# Side-chain swaps in a nanobody against a Bifidobacterium killer protein

The starting design was a nanobody that sat against the plasmid maintenance system killer protein of Bifidobacterium bifidum, using all three of its CDR loops and part of its framework. Nothing here was measured: the structures were predicted, and the effect of each swap was judged from the computed interface.

Target sequence: MRTRDKELNDFLYGGRYPNDYPAGLERALMRKLQMLKAAHDLKDLRIPPGNRLEPLKGGLAGHWSIRVNKQWRLVFQWDTTEREATDVYFDDYHD

Starting nanobody: QVQLQESGGGLVQAGGSLRLSCTTSGFISDDTEDSWFRQAPGEEREFVGAILSDNGDTDYADSVKGRFTISRDNAKNTFYLQMNSLKTEDTAVYYCAKLDLSEPWNPLSGKLYWGQGTQVTVSS

Structure prediction before any mutation:
């Protein structure tokens, strides 16, 4: 798995929860990051169903997302050769 | 050992309300993702909504947002789907599901539990 930014990567490997990230999401975010790291196929991320795995459109075509909560998501590309998520970032997604 | 049982389905007129319950028997941790799905005849099973375990936040399909509400009563090992302003297109078999999050995530582990389904029929 390859993240877009260093703060997210550092958090994944035991670093501090970034101060500019929303309060109360540390455990949820870590859980979703571990799912991205552990997946071997994109379809693995359909479980749990609350991930709401979906392809993104428009300027984010070629990207996928999974929900962290109703307002925040992880956005990523999927490398079918290396079988891993790439360009992973934590995104403020408002309805 | 872990079993989910839906209740509260039935026949209701459009504009009406129903409350579905999903009761868990057997031991499961309190750290779960609790969700509802539905399936109309000839259609794929569709996500309705979920409680995401870590902060109790909820998420809903666009088609039900503002009309449906998911809640929990952990003391009763039960979670609910409150359905308001029902439409004929809400007619389906509704399934509850519970994912045990207390163990490391593995898509092959089968820690996702399903109920048997309850029919909801909305008449015009």
């Amino acid at each position: 798995m390859r993240t877009r930014d260093k703060e997210l990567n550092d958090f994944l490997y035991g670093g501090r929860y970034p101060n500019d990230y929303p309060a109360g999401l540390e455990r949820a975010l870590m859980r979703k990051l571990q799912m991205l790291k552990a997946a071997h196929d994109l379809k693995d991320l359909r479980i749990p169903p609350g991930n709401r795995l979906e392809p993104l459109k428009g300027g984010l075509a070629g990207h996928w997302s999974i929900r962290v909560n109703k307002q925040w998501r992880l956005v990523f590309q999927w490398d079918t050769t290396e079988r891993e998520a790439t360009d992973v970032y934590f995104d403020d997604y408002h309805d | 050992q872990v079993q989910l049982q839906e209740s509260g389905g039935g026949l209701v007129q459009a504009g009406g309300s129903l409350r579905l319950s999903c009761t868990t028997s057997g031991f499961i941790s309190d750290d779960t993702e609790d969700s509802w799905f539905r399936q109309a005849p000839g259609e794929e099973r569709e996500f309705v909504g979920a409680i995401l375990s870590d902060n109790g936040d909820t998420d809903y399909a666009d088609s039900v947002k503002g009309r449906f509400t998911i809640s929990r009563d952990n003391a009763k090992n039960t979670f609910y789907l409150q359905m308001n302003s029902l439409k004929t297109e809400d007619t389906a078999v509704y399934y509850c599901a519970k994912l045990d999050l207390s163990e490391p995530w593995n898509p092959l582990s089968g820690k996702l539990y399903w109920g048997q389904g309850t029919q909801v029929t909305v008449s015009s």

Numbering runs sequentially along each chain, without an antibody scheme. The nanobody's Asp31, Asp54 and Asp59 formed salt bridges with target arginines: Asp31 with Arg27 and Arg31, Asp54 with Arg31, and Asp59 with Arg52 and Arg67. Its Glu33, Phe37, Leu99 and Leu112 gathered around the target's Pro48 and Pro49, while Trp105 in CDR3 rested on a largely helical surface that included target Met35, Ala38 and Asp44.

Each mutant was compared with the working design, meaning the best sequence up to that point.

## L101I

Swapping Leu101 in CDR3 for isoleucine reduced predicted binding. The leucine had lain against target Arg31, and the mutant could not be placed reliably on the target. Isoleucine branches closer to the backbone, which may have suited this loop poorly. The starting sequence remained the working design.

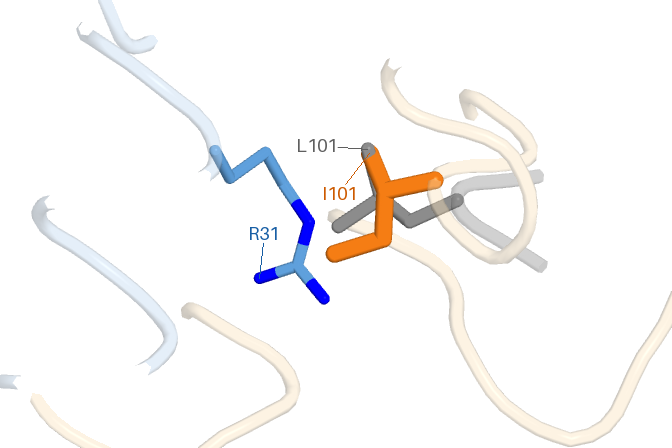
The L101I swap beside target Arg31, with the old side chain in gray, the new one in orange and the target in blue. These views use one predicted model apiece and draw its polar contacts as dashes; the discussion ignores those that don't recur across predictions.

## G110R

The CDR3 swap G110R was predicted to boost binding. Glycine had made no lasting contact, whereas arginine formed a salt bridge with target Asp44 and leaned on Ile47. Its long, positively tipped side chain probably suited a spot where an acid adjoined a hydrophobic residue. The nanobody's Leu99 also reached target Ile47, and its Pro107 reached Ala38. G110R was carried forward.

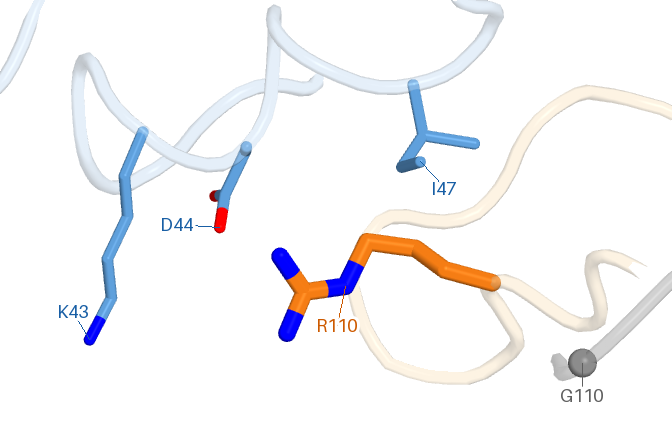
G110R with target Lys43, Asp44 and Ile47.

## E33A

With alanine replacing Glu33 in CDR1, predicted binding was greatly reduced. The glutamate had rested on target Pro48 and hydrogen-bonded to the backbone of Gly50. A methyl group can neither reach as far nor accept that bond, which may be why no dependable pose emerged. Glu33 stayed.

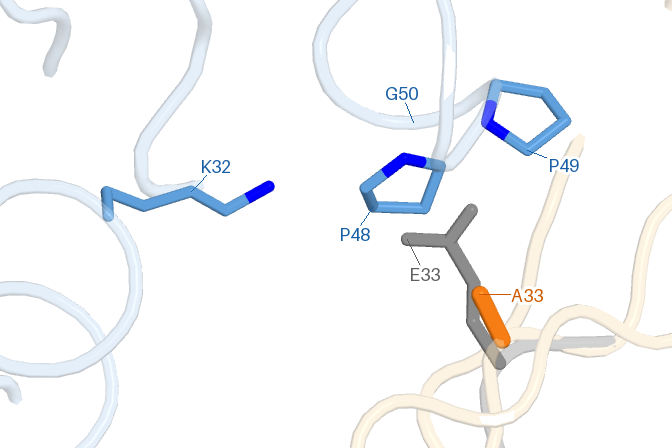
E33A laid onto the earlier design's pose, with target Lys32, Pro48, Pro49 and Gly50.

## D54Q

Changing Asp54 in CDR2 to glutamine diminished predicted binding. In the working design, the aspartate touched target Arg27 and formed salt bridges with both Arg27 and Arg31. The neutral glutamine held no steady contact, and the hydrogen bond from nanobody Asp57 to target Asn69 disappeared too. Negative charge appeared to matter beside this basic helix, and the swap was dropped.

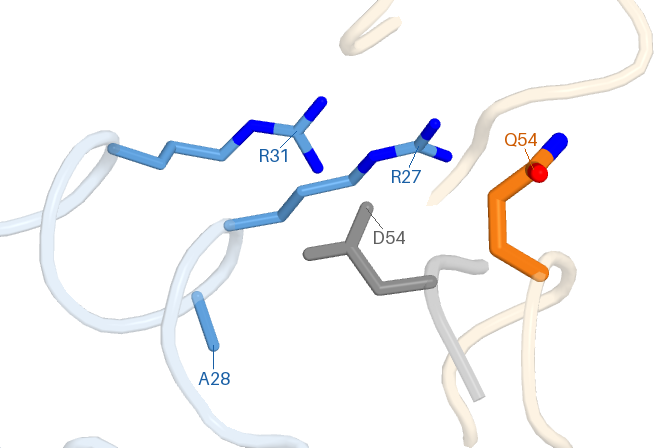
D54Q near target Arg27, Ala28 and Arg31.

## T58I

Predicted binding was essentially unchanged by T58I in CDR2. Threonine and isoleucine both only grazed target Lys70, although the nanobody's Asp57 gained a contact with that lysine. A side chain so loosely engaged probably had little influence on the interface. The working design kept Thr58.

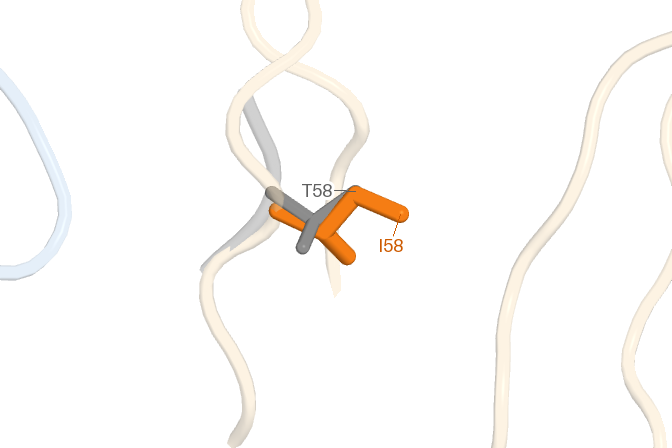
T58I, with no target residue close enough to be drawn.

## R110L

Leucine in place of the nanobody's Arg110 sharply reduced predicted binding. It still lay against target Ile47, but the salt bridge to Asp44 was gone. This suggested that hydrophobic contact alone was insufficient and that arginine's polar tip did much of the work. Arg110 was retained.

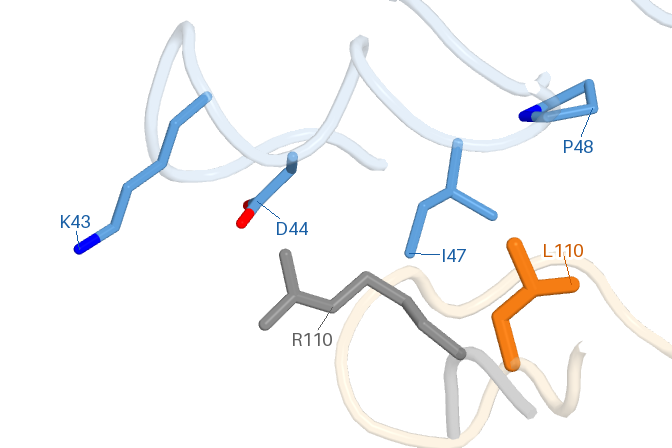
R110L with target Lys43, Asp44, Ile47 and Pro48.

## W105K

The W105K swap in CDR3 was predicted to diminish binding greatly. Tryptophan had covered target Met35, Ala38, Ala39 and Asp44 and hydrogen-bonded to the backbone of Ile47. The lysine mutant found no convincing placement, perhaps because a flexible, charged chain was a poor substitute for a broad ring on this mostly nonpolar patch. It was set aside.

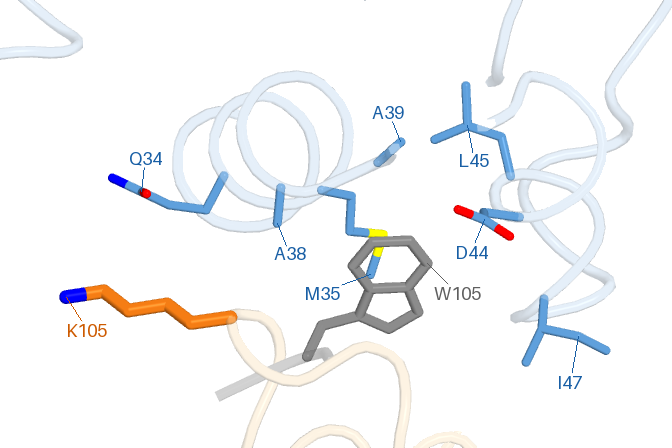
W105K laid onto the earlier design's pose, with target residues including Met35, Ala38, Asp44 and Ile47.

## W105G

Removing the same side chain altogether, with W105G, reduced predicted binding. In place of tryptophan's broad contact, glycine merely brushed target Gln34 and Ala38, and the nanobody shifted. Its Asp59 settled against target Arg52 and Arg67, and its Pro104 against Arg31. Meanwhile, nanobody Phe47, Asp57 and Pro107 lost their respective contacts with target Arg52, Asn69 and Asp44. The ring seemed to help set the pose of this working design, which kept it.

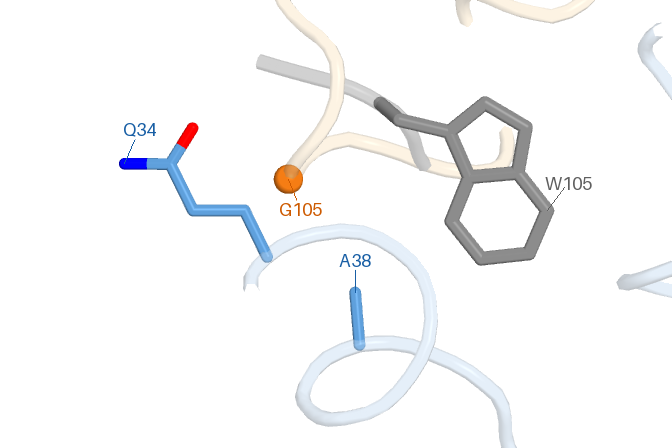
W105G near target Gln34 and Ala38, with the old binder laid onto the new pose.

## D31Q

Predicted binding fell when Asp31 in CDR1 became glutamine. Salt bridges to target Arg27 and Arg31 gave way to glancing contacts, and nanobody Asp54 no longer rested against Arg27. As at position 54, a neutral amide apparently could not stand in for an acid facing these arginines. Asp31 was kept.

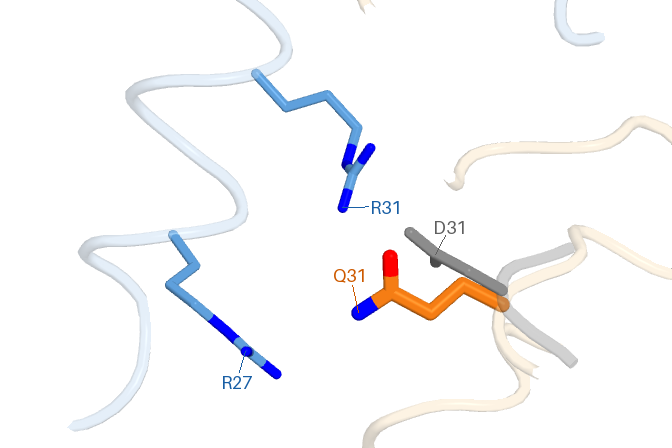
D31Q beside target Arg27 and Arg31.

## E33D

Shortening the nanobody's Glu33 to aspartate greatly reduced predicted binding. Glutamate had reached target Pro48 and the Gly50 backbone, but this mutant, like the alanine one, had no reliable pose. Because the charge was preserved, the likely requirement was glutamate's extra reach. The working design stayed as it was.

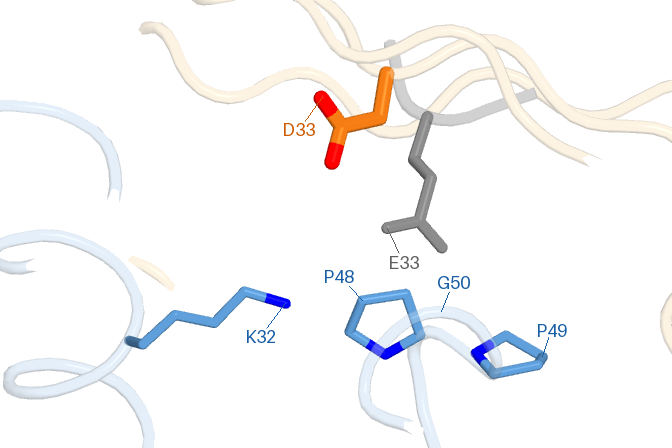
E33D with target Lys32, Pro48, Pro49 and Gly50.

## W105S

Serine at nanobody position 105 was predicted to diminish binding. It only skimmed target Gln34 and Ala38, and the pose moved. CDR2 engaged target Arg67 through an Asp57 salt bridge, a Thr58 backbone hydrogen bond and packing by Asp59, while nanobody Phe47, Asp57 and Pro107 lost the same contacts as in the glycine mutant. Serine was presumably too small to fill the ring's place, and Trp105 remained.

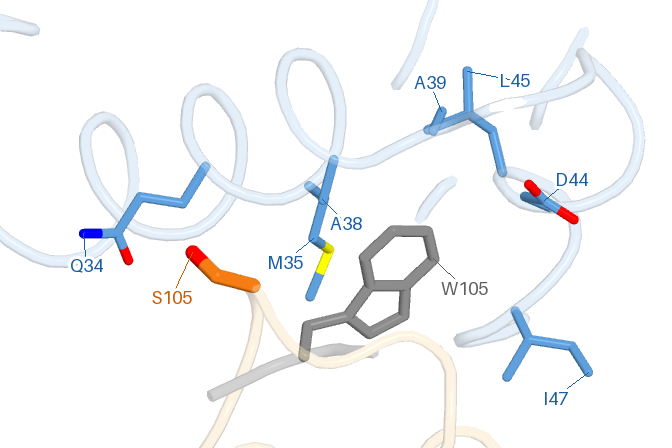
W105S with target residues including Gln34, Met35, Ala38 and Asp44.

## L101D

Replacing Leu101 in CDR3 with aspartate improved predicted binding. Leucine had touched target Arg31, yet aspartate had no consistent partner, so its own contacts did not explain the gain. Elsewhere, nanobody Glu33 met target Pro49, Asp59 met Lys70, and Pro104 met Arg31. Nanobody Asp31 lost its salt bridge to Arg31, and Trp105 left target Met35 and Ala38.

An acid near the basic helix may have offered a longer-range attraction unavailable to leucine or isoleucine, or the loop may have settled more favorably. L101D joined G110R in the working design.

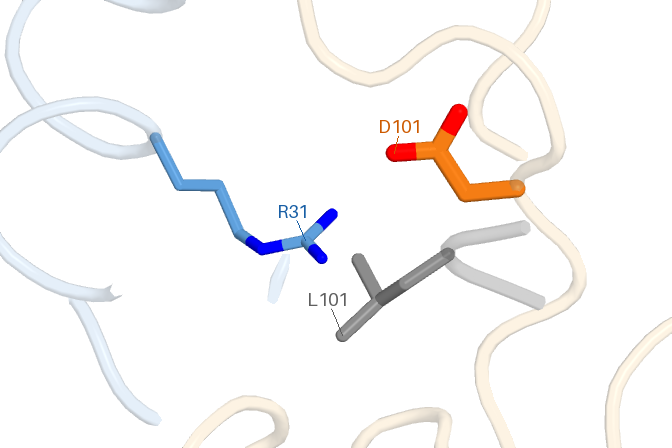
L101D near target Arg31.

## R110L with Asp101 present

In this background, R110L greatly reduced predicted binding. The nanobody's Arg110 now lay against target Met35 and Ile47 and hydrogen-bonded to the backbones of Asp44 and Ile47. Leucine's side chain cannot donate such bonds, a plausible reason why the mutant could not be positioned with confidence. Arginine was kept.

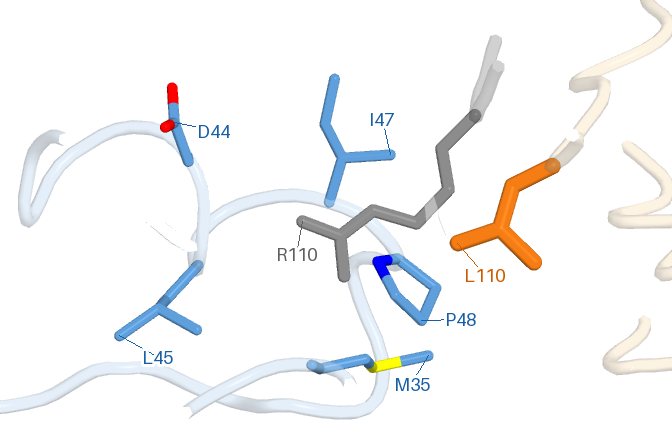
R110L with target Met35, Asp44, Leu45, Ile47 and Pro48.

## L99V

Trimming Leu99 in CDR3 to valine was predicted to boost binding. Leucine had been touching target Pro48, while valine fitted against both Ile47 and Pro48. Nanobody Asp31 regained its salt bridge to target Arg31, and Ser53 and Asp101 closed in on that arginine, although Glu33 lost touch with target Pro49. The shorter hydrophobic side chain may have let the surfaces sit more snugly. L99V was carried forward.

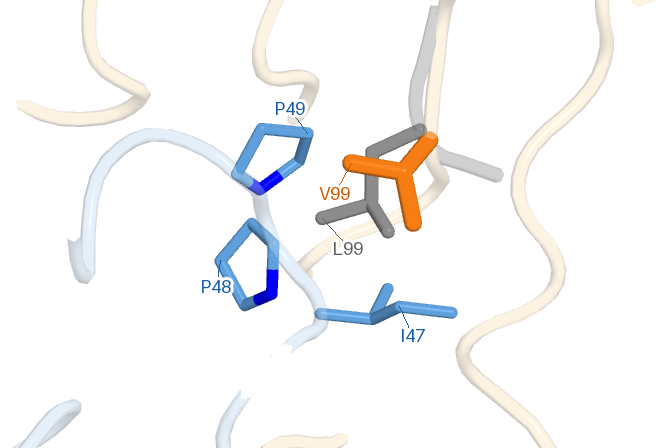
L99V beside target Ile47, Pro48 and Pro49.

## P104L

The CDR3 mutant P104L showed reduced predicted binding. Proline had nestled against target Arg31, Gln34 and Met35, whereas leucine kept only Arg31. Nanobody Ser53 also switched from packing against that arginine to hydrogen-bonding with it. Proline's compact ring probably matched the helix face better and may have steadied the loop. The swap was not kept.

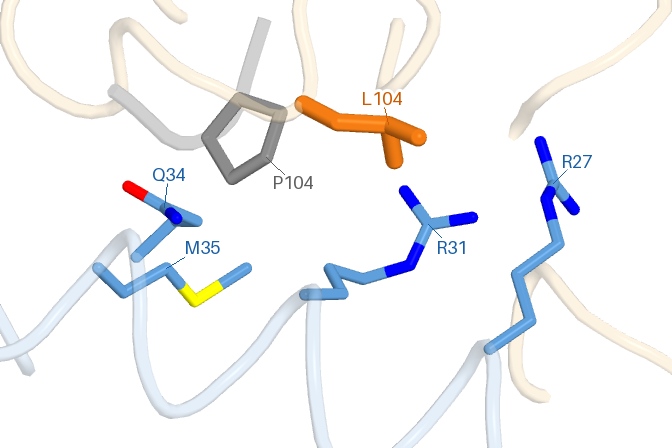
P104L with target Arg27, Arg31, Gln34 and Met35.

## R110F

Predicted binding dropped steeply when the nanobody's Arg110 became phenylalanine. The ring touched target Arg31, Met35, Ile47 and Pro48, and nanobody Glu33, Leu108 and Leu112 gained contacts too. However, the hydrogen bonds to the target backbone at Asp44 and Ile47 vanished. So did nanobody Asp31's salt bridges to Arg27 and Arg31, and Ser53's contact with Arg31. Wider packing apparently could not repay those losses, and Arg110 stayed.

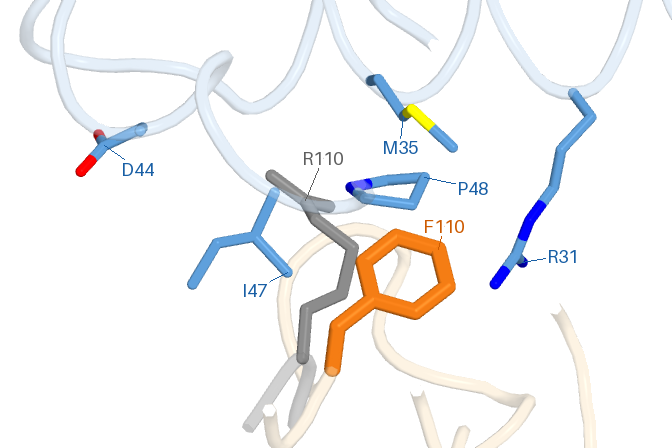
R110F with target Arg31, Met35, Asp44, Ile47 and Pro48.

## The design with L99V, L101D and G110R

The best design of the series combined L99V, L101D and G110R, and its predicted binding was greatly improved over the start. In its confidently modelled interface, nanobody Asp101 formed both a salt bridge and a backbone hydrogen bond with target Arg31, while Trp105 was no longer among the contacting residues.

Final nanobody: QVQLQESGGGLVQAGGSLRLSCTTSGFISDDTEDSWFRQAPGEEREFVGAILSDNGDTDYADSVKGRFTISRDNAKNTFYLQMNSLKTEDTAVYYCAKVDDSEPWNPLSRKLYWGQGTQVTVSS

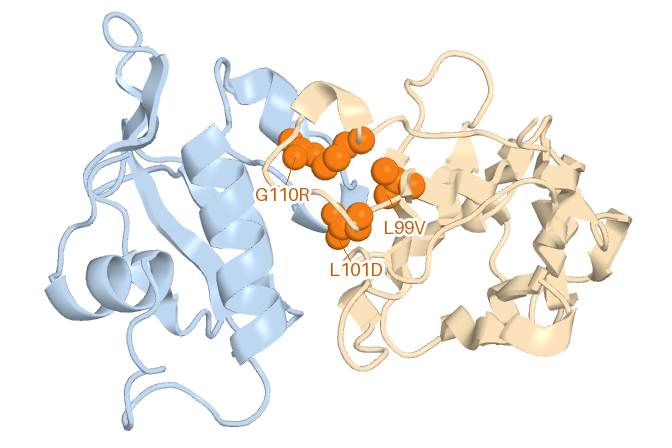
The final complex, with the target in pale blue, the nanobody in pale orange and the side chains that differ from the start as orange spheres.

## What this target wants from a binder

The predictions favored acids facing the target's arginines. Binder Asp31, Asp54 and Asp101 surrounded the helix bearing Arg27 and Arg31, and glutamine was a poor substitute at both 31 and 54. Binder Asp59 paired with Arg52 and Arg67, though no swap tested it.

Around target Ile47 to Gly50, the predictions favored a compact valine at binder position 99 and long side chains able to hydrogen-bond to the target backbone, namely Glu33 and Arg110. Proline was preferred over leucine at 104, against target Gln34 and Met35. Tryptophan was preferred at 105, although it was tested only before its contacts receded, and position 58 accepted either threonine or isoleucine.

The modelled outcomes argued most strongly against shortening Glu33, putting lysine at 105, or trading Arg110 for a purely hydrophobic side chain, even one that touched more of the target.